Substitutions in a minibinder directed at a Silicimonas algicola monooxygenase

The target was the antibiotic biosynthesis monooxygenase from Silicimonas algicola.

Target sequence: MTSSFRIDRFKFPAEHRTALLEAVAATHEVLRTQSGFLRDMIAERTHADGRIEVQTMVEWDATADIPAIKARVKEAQRARAFDTAAALASWGAEADLGWWSEVQTPS

Starting binder, 72 residues: MFEEYRRRLEEAVKGKDSFRAAMEAFQRMYFAILDELEARGGSEEEDERLREIYEAVKAGVRERFPEEAARY

Here is the predicted structure of the unmutated complex.
Amino acid sequence: MTSSFRIDRFKFPAEHRTALLEAVAATHEVLRTQSGFLRDMIAERTHADGRIEVQTMVEWDATADIPAIKARVKEAQRARAFDTAAALASWGAEADLGWWSEVQTPS
Amino acid sequence: MFEEYRRRLEEAVKGKDSFRAAMEAFQRMYFAILDELEARGGSEEEDERLREIYEAVKAGVRERFPEEAARY
Repeated sequence: MTSSFRIDRFKFPAEHRTALLEAVAATHEVLRTQSGFLRDMIAERTHADGRIEVQTMVEWDATADIPAIKARVKEAQRARAFDTAAALASWGAEADLGWWSEVQTPS
Repeated sequence: MFEEYRRRLEEAVKGKDSFRAAMEAFQRMYFAILDELEARGGSEEEDERLREIYEAVKAGVRERFPEEAARY
């Protein structure tokens, strides 16, 4: 079985860059401790209208227990009183979130 | 809705003749369902209910291929 990826994209007003990146970093710290974590990436670009787009990626081994990882992230968010939906709304963030399966190219 | 999610997962693994093939189909369908639930703003209660379905269907696949499942 192959790797899985969680890939998120957020597009938002530049004034919220620090707050959004702090939230992303907090979640990625939790993810890095989970069994099956392989690597992560956080990247950004600026759009012509001045908004910032952040793309995140986390790669998971095929043995990763995705439901348990989701539950752990929610638990960590509750512990720091962080409401993701409310935060995204207050930042005016457009979000594109998803789970992906690795594609192996023919050898 | 959750009855339909279970049906989709069970159908995805139906007819697969190895643990690897069944688990790959299971995971791909699970991700499709997970994306759909998240896009609707699924609650923690809905996440837990989906997790219960995930575990039930996964256990069924492991029971179909017990020797292969034991290696994973």

All structures and binding effects described here are predictions, and none of the binders was made or tested.

Round 1. Phe31 to Val and Leu34 to Asp, both in binder helix 2, ranked better than the starting design. Phe31 had lain against the target's Ser4, Trp99 and Trp100, whereas valine kept only Trp99. Leu34 had rested on target Lys70 and Trp99; aspartate formed a salt bridge with the lysine and a hydrogen bond with the tryptophan, probably a better match for these polar groups. The pair, whose effects could not be separated, became the reference, the best design so far.

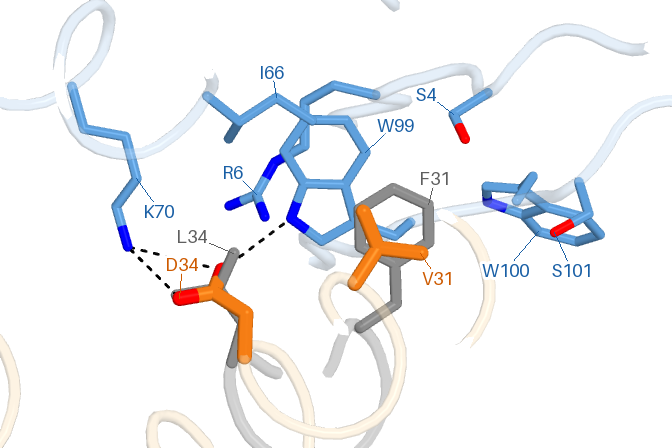
Phe31 to Val and Leu34 to Asp near target Ser4, Lys70, Trp99 and Trp100, with old side chains gray, new ones orange and target residues blue. Only one of the repeated predictions is pictured each time, with dashes for its possible hydrogen bonds; only those that persist from model to model count as bonds in the text.

Round 2. Arg20 to Lys and Asp35 to Asn, in helix 2, left the ranking about the same. Lysine still met target Met1 but lacked the arginine's salt bridge to Asp61. Asparagine lost contact with target Gly98 but preserved the hydrogen bond to the Trp99 backbone, which needs no charge. The reference was unchanged.

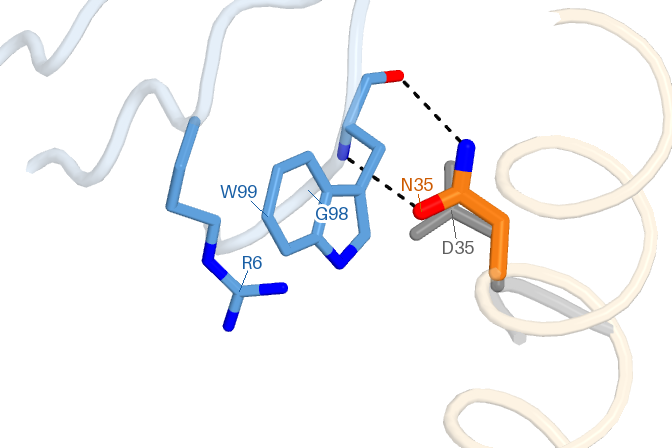
Asp35 to Asn beside target Arg6, Gly98 and Trp99.

Round 3. Arg20 to Phe, Val31 to Ile and Asp47 to Asn ranked far worse and were discarded. In the reference, Arg20 paired with target Asp61, Val31 touched target Trp99, and Asp47, in helix 3, grazed target Lys74. The variant could not be placed reliably on the target, so its contacts offered no explanation.

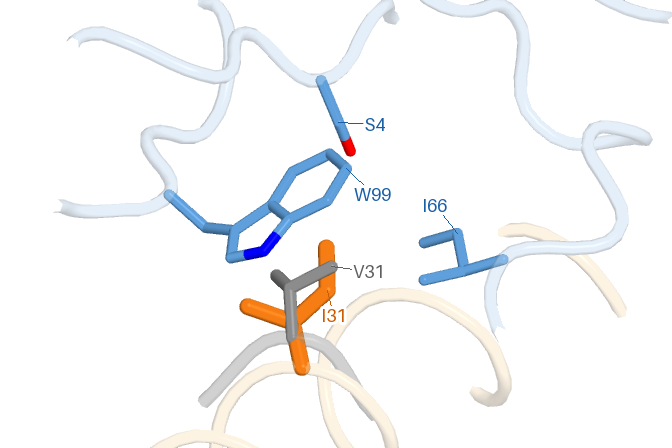
Val31 to Ile near target Ser4, Ile66 and Trp99.

Round 4. Phe26 to Met with Asp35 to Asn was predicted to bind better and became the reference. Position 26, in helix 2, had no lasting target contact with either side chain, and Asn35 again held the backbone of target Trp99. Elsewhere, binder Gln27 gained a hydrogen bond to the target's Ala64 backbone, and binder Asp47 a salt bridge to target Lys70. Methionine may have subtly altered how the helices sat, but it was never tried alone.

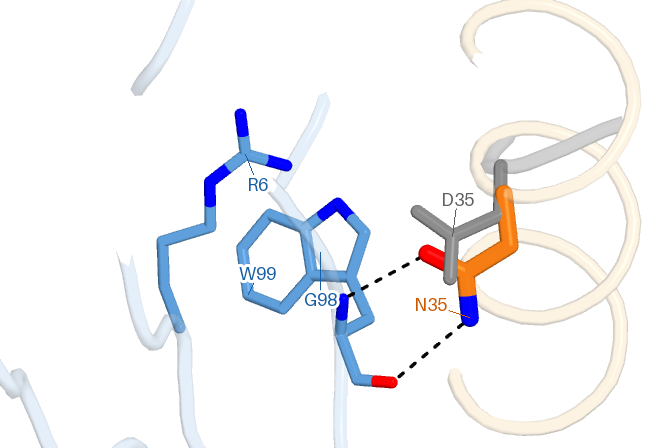
Asp35 to Asn with target Arg6, Gly98 and Trp99.

Round 5. For Arg28 to Ala, Val31 to Ile and Glu38 to Phe, all in helix 2, the predicted effect was strongly negative. Alanine gave up a hydrogen bond to target Thr2, and phenylalanine a salt bridge to target Arg6. Isoleucine reached target Ile66 as well as Trp99, but binder Asp34 lost its hold on that tryptophan. The added hydrophobic contact apparently did not repay the polar losses, and the reference stood.

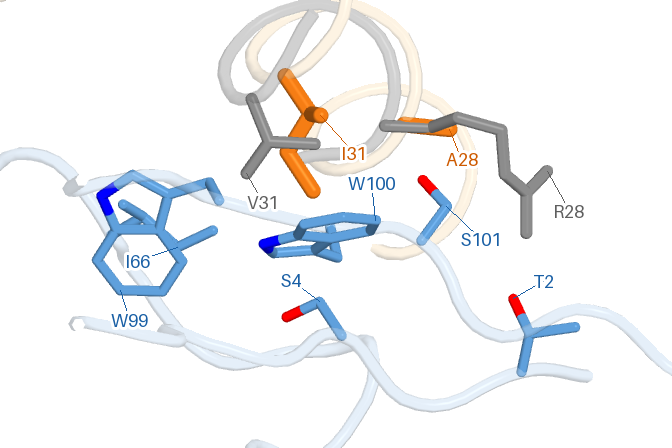
Val31 to Ile and Arg28 to Ala near target Thr2, Ile66 and Trp99.

Round 6. Val31 to Trp and Lys58 to Asn ranked far below the reference and were dropped. No dependable complex was obtained. A bulky indole may have crowded the valine's place beside target Trp99, while neutral asparagine could not reproduce the salt bridge from Lys58, in helix 3, to target Asp65.

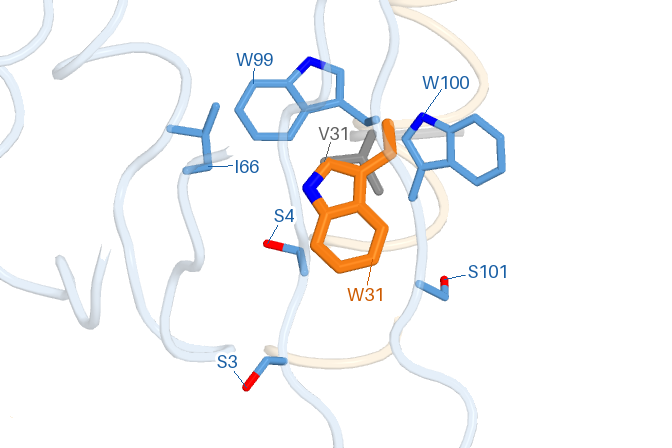
Val31 to Trp near target Ser4, Ile66, Trp99 and Trp100.

Round 7. Tyr30 to Val, Asn35 to Trp and Asp47 to His were predicted to bind much worse and were not kept. Tyr30, in helix 2, had covered target Ile66 and Pro67 and hydrogen-bonded to Lys70; valine, shorter and without a hydroxyl, reached only Pro67. Tryptophan lost the bond to the target's Trp99 backbone and merely brushed Leu97. Histidine did not replace the aspartate's salt bridges to target Lys70 and Lys74. Any of these losses could have mattered.

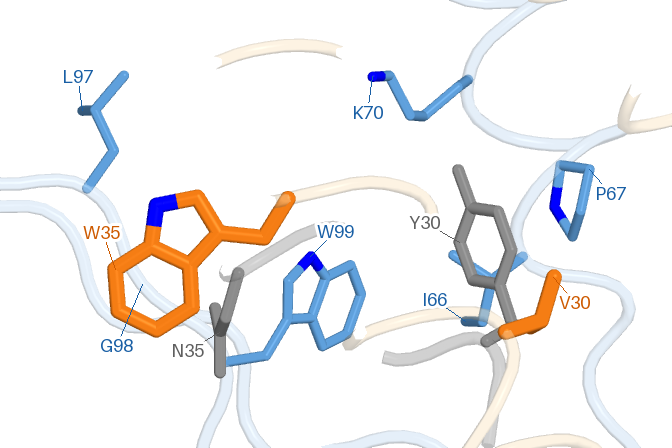
Tyr30 to Val and Asn35 to Trp near target Ile66, Pro67, Lys70 and Trp99.

Round 8. Arg20 to Lys, Met29 to Glu and Arg40 to Ala, all in helix 2, ranked better and gave the next reference. Arg20 had leaned on target Thr63, while lysine only skimmed Met1 and Thr63. Positions 29 and 40 had no persistent target contact before or after, so the contacts did not explain the gain.

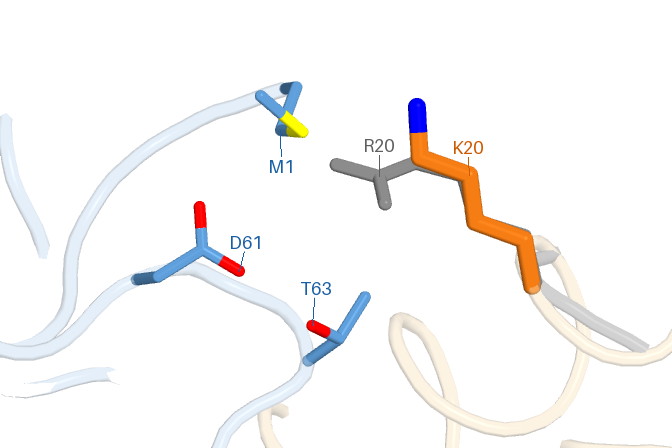
Arg20 to Lys beside target Met1, Asp61 and Thr63.

Round 9. The predicted effect of Asp47 to Phe and Tyr54 to His, in helix 3, was negative. The binder adopted a different pose: Phe47 lay on target Trp99, where Asp47 had paired with Lys70 and Lys74, and His54 grazed target Ala95, where Tyr54 had rested on Pro67. The old contacts may have helped fix the binder's orientation. Neither substitution was retained.

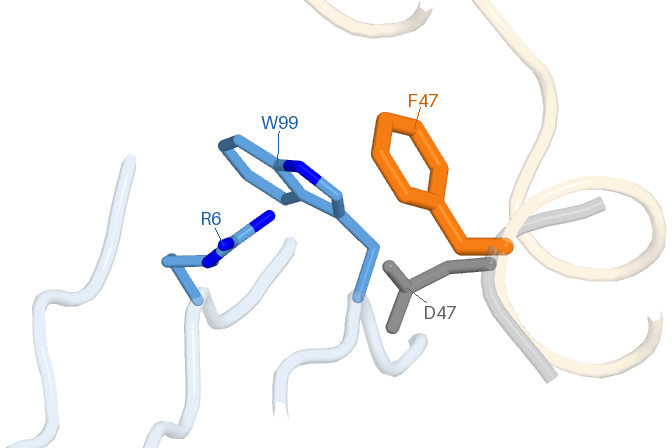
Asp47 to Phe near target Arg6 and Trp99, with the old binder laid onto the new pose.

Round 10. Arg51 to Asn and Lys58 to Arg, also in helix 3, ranked far worse and were rejected. The long Arg51 side chain had lain against target Pro67, which asparagine hardly reached. Arg58 kept the positive charge but not the salt bridge to target Asp65, suggesting that geometry mattered as well as charge.

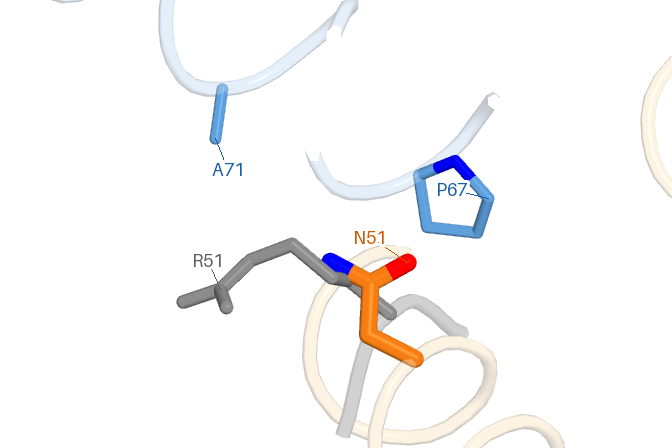
Arg51 to Asn near target Pro67 and Ala71.

Round 11. Lys20 to Leu, Glu24 to Asp and Asp47 to Ser were predicted to bind worse, leaving the reference in place. In helix 2, leucine settled against target Met1, and Asp24 traded the glutamate's contact with target Thr63 for hydrogen bonds to Thr2. Serine, however, lost the salt bridges to target Lys70 and Lys74, and binder Tyr30 no longer bonded to Lys70. Losses at the lysines plausibly outweighed gains at the target's N terminus.

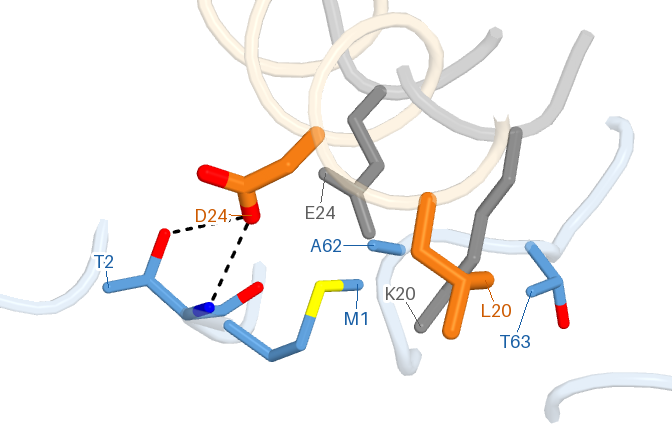
Glu24 to Asp and Lys20 to Leu near target Met1, Thr2, Ala62 and Thr63.

Round 12. Gln27 to His and Asn35 to Arg, in helix 2, had a large negative predicted effect and were set aside. The flexible Gln27 amide had hydrogen-bonded to target Ser4 and the loop backbone at Asp61, Ala62 and Ala64. Histidine kept the Ser4 bond but none to the loop, and arginine lost the bond to the target's Trp99 backbone. Both losses pointed to the likely value of backbone recognition.

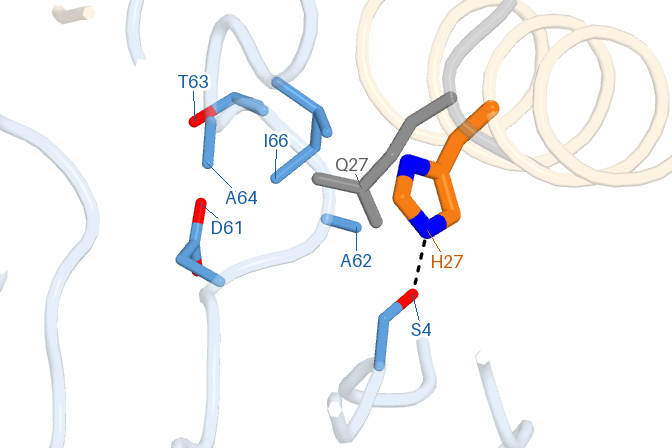
Gln27 to His near target Ser4, Asp61, Ala62 and Ala64.

Round 13. Val31 to Trp with Asn35 to Phe ranked far worse and was not carried forward. The binder's placement was too uncertain to assign contacts. Both original residues had touched target Trp99; the rings may have been too large there, and a phenylalanine side chain cannot supply the asparagine's hydrogen bond.

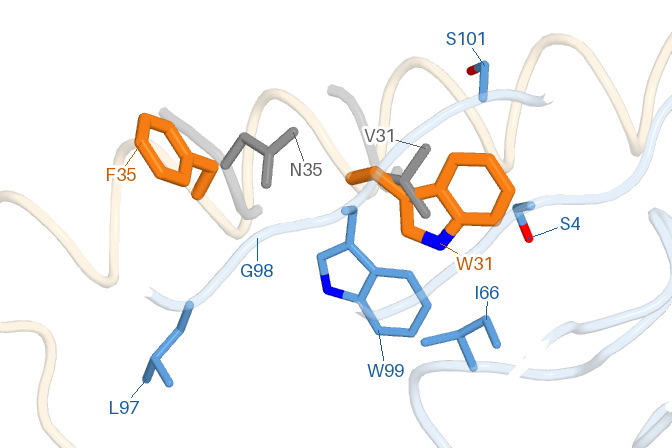
Val31 to Trp and Asn35 to Phe near target Ile66, Gly98 and Trp99.

Round 14. Val31 to Phe and Tyr54 to Phe were predicted to bind much worse, and the reference stayed. Phe54 still rested on target Pro67. Phe31 spread beyond target Trp99 to Ser4, Ile66 and Trp100, but binder Glu24 and Gln27 lost some contacts with the target's Asp61–Thr63 stretch. The larger residue may have displaced helix 2, although the missing tyrosine hydroxyl could also have contributed.

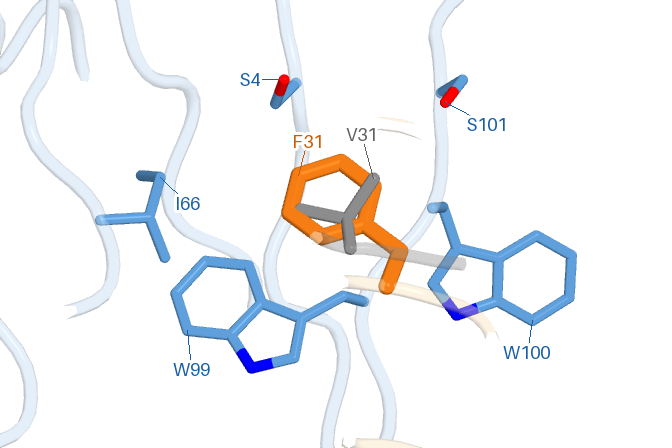
Val31 to Phe among target Ser4, Ile66, Trp99 and Trp100.

Round 15. Gln27 to Asn and Arg28 to Phe ranked worse and were discarded. The shorter amide still bonded to the target backbone at Ala62 and Ala64 but missed Ser4 and Asp61, suggesting that glutamine's reach was useful. Phe28 met target Ser101 where arginine had only grazed Thr2, and binder Asp34 lost its hydrogen bond to target Trp99.

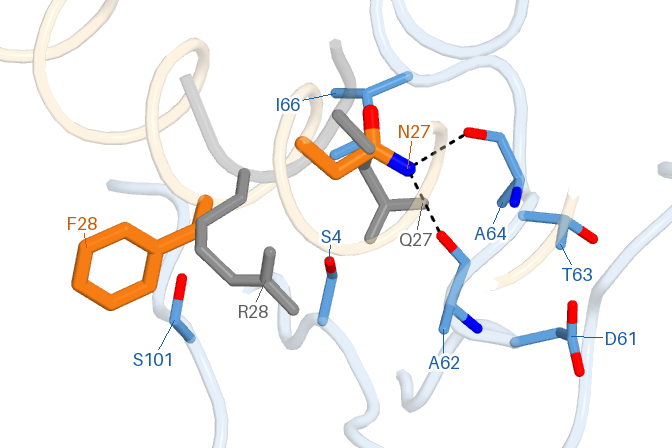
Gln27 to Asn and Arg28 to Phe near target Ser4, Ala62, Ala64 and Ser101.

Round 16. With Gln27 to Ser and Asp34 to Tyr, the predicted effect was strongly negative, and neither was kept. No trustworthy pose emerged. Serine was probably too short to link target Ser4 with the neighboring loop, and tyrosine lacked the charge that had paired Asp34 with target Lys70.

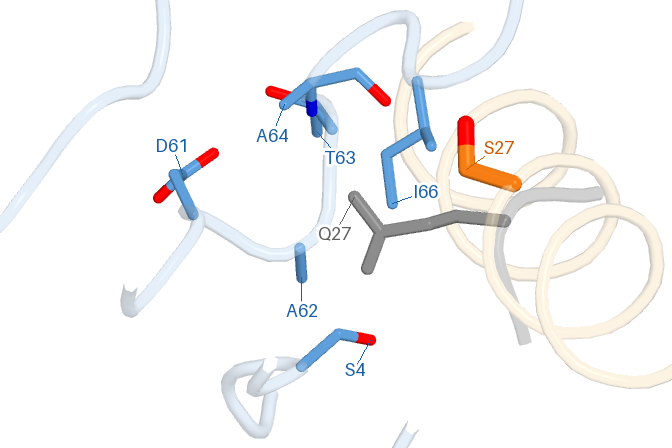
Gln27 to Ser near target Ser4, Asp61, Ala62 and Ala64, with the variant laid onto the earlier design's pose.

The best design overall came from round 8. It carried Arg20 to Lys, Phe26 to Met, Met29 to Glu, Phe31 to Val, Leu34 to Asp, Asp35 to Asn and Arg40 to Ala, ranked far better than the start, and had a confidently predicted interface.

Final binder: MFEEYRRRLEEAVKGKDSFKAAMEAMQREYVAIDNELEAAGGSEEEDERLREIYEAVKAGVRERFPEEAARY

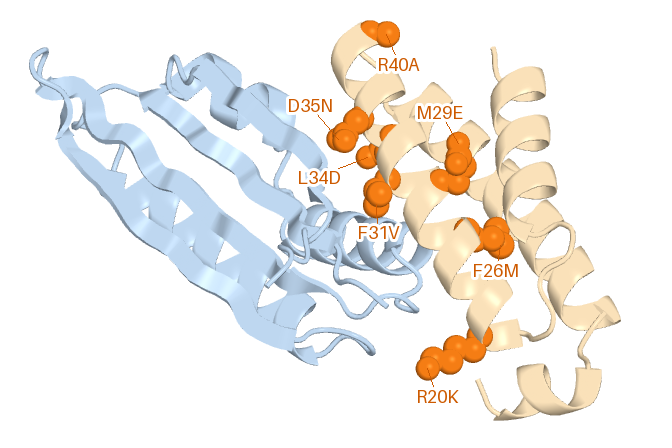
The final complex, with the target pale blue, the binder pale orange and side chains that differ from the start as orange spheres.

Because substitutions always came in groups, preferences at single positions remained inferences. In binder helix 2, the predictions favored glutamine at 27 for target Ser4 and the Asp61–Ala64 backbone, and tyrosine at 30 for Ile66, Pro67 and Lys70. Around target Trp99, they favored a small valine at 31, an aspartate at 34 that also paired with Lys70, and a compact hydrogen-bonding asparagine or aspartate at 35. Binder Glu24 and Glu38 flanked this core, meeting the target's loops and Arg6, respectively. In helix 3, they favored aspartate at 47 for target Lys70 and Lys74, arginine at 51 and tyrosine at 54 against Pro67, and lysine at 58 for Asp65. They disfavored anything larger than valine at 31, bulky residues at 35, shorter or more rigid ones at 27, and loss of the acidic side chains facing the target's lysines and arginine.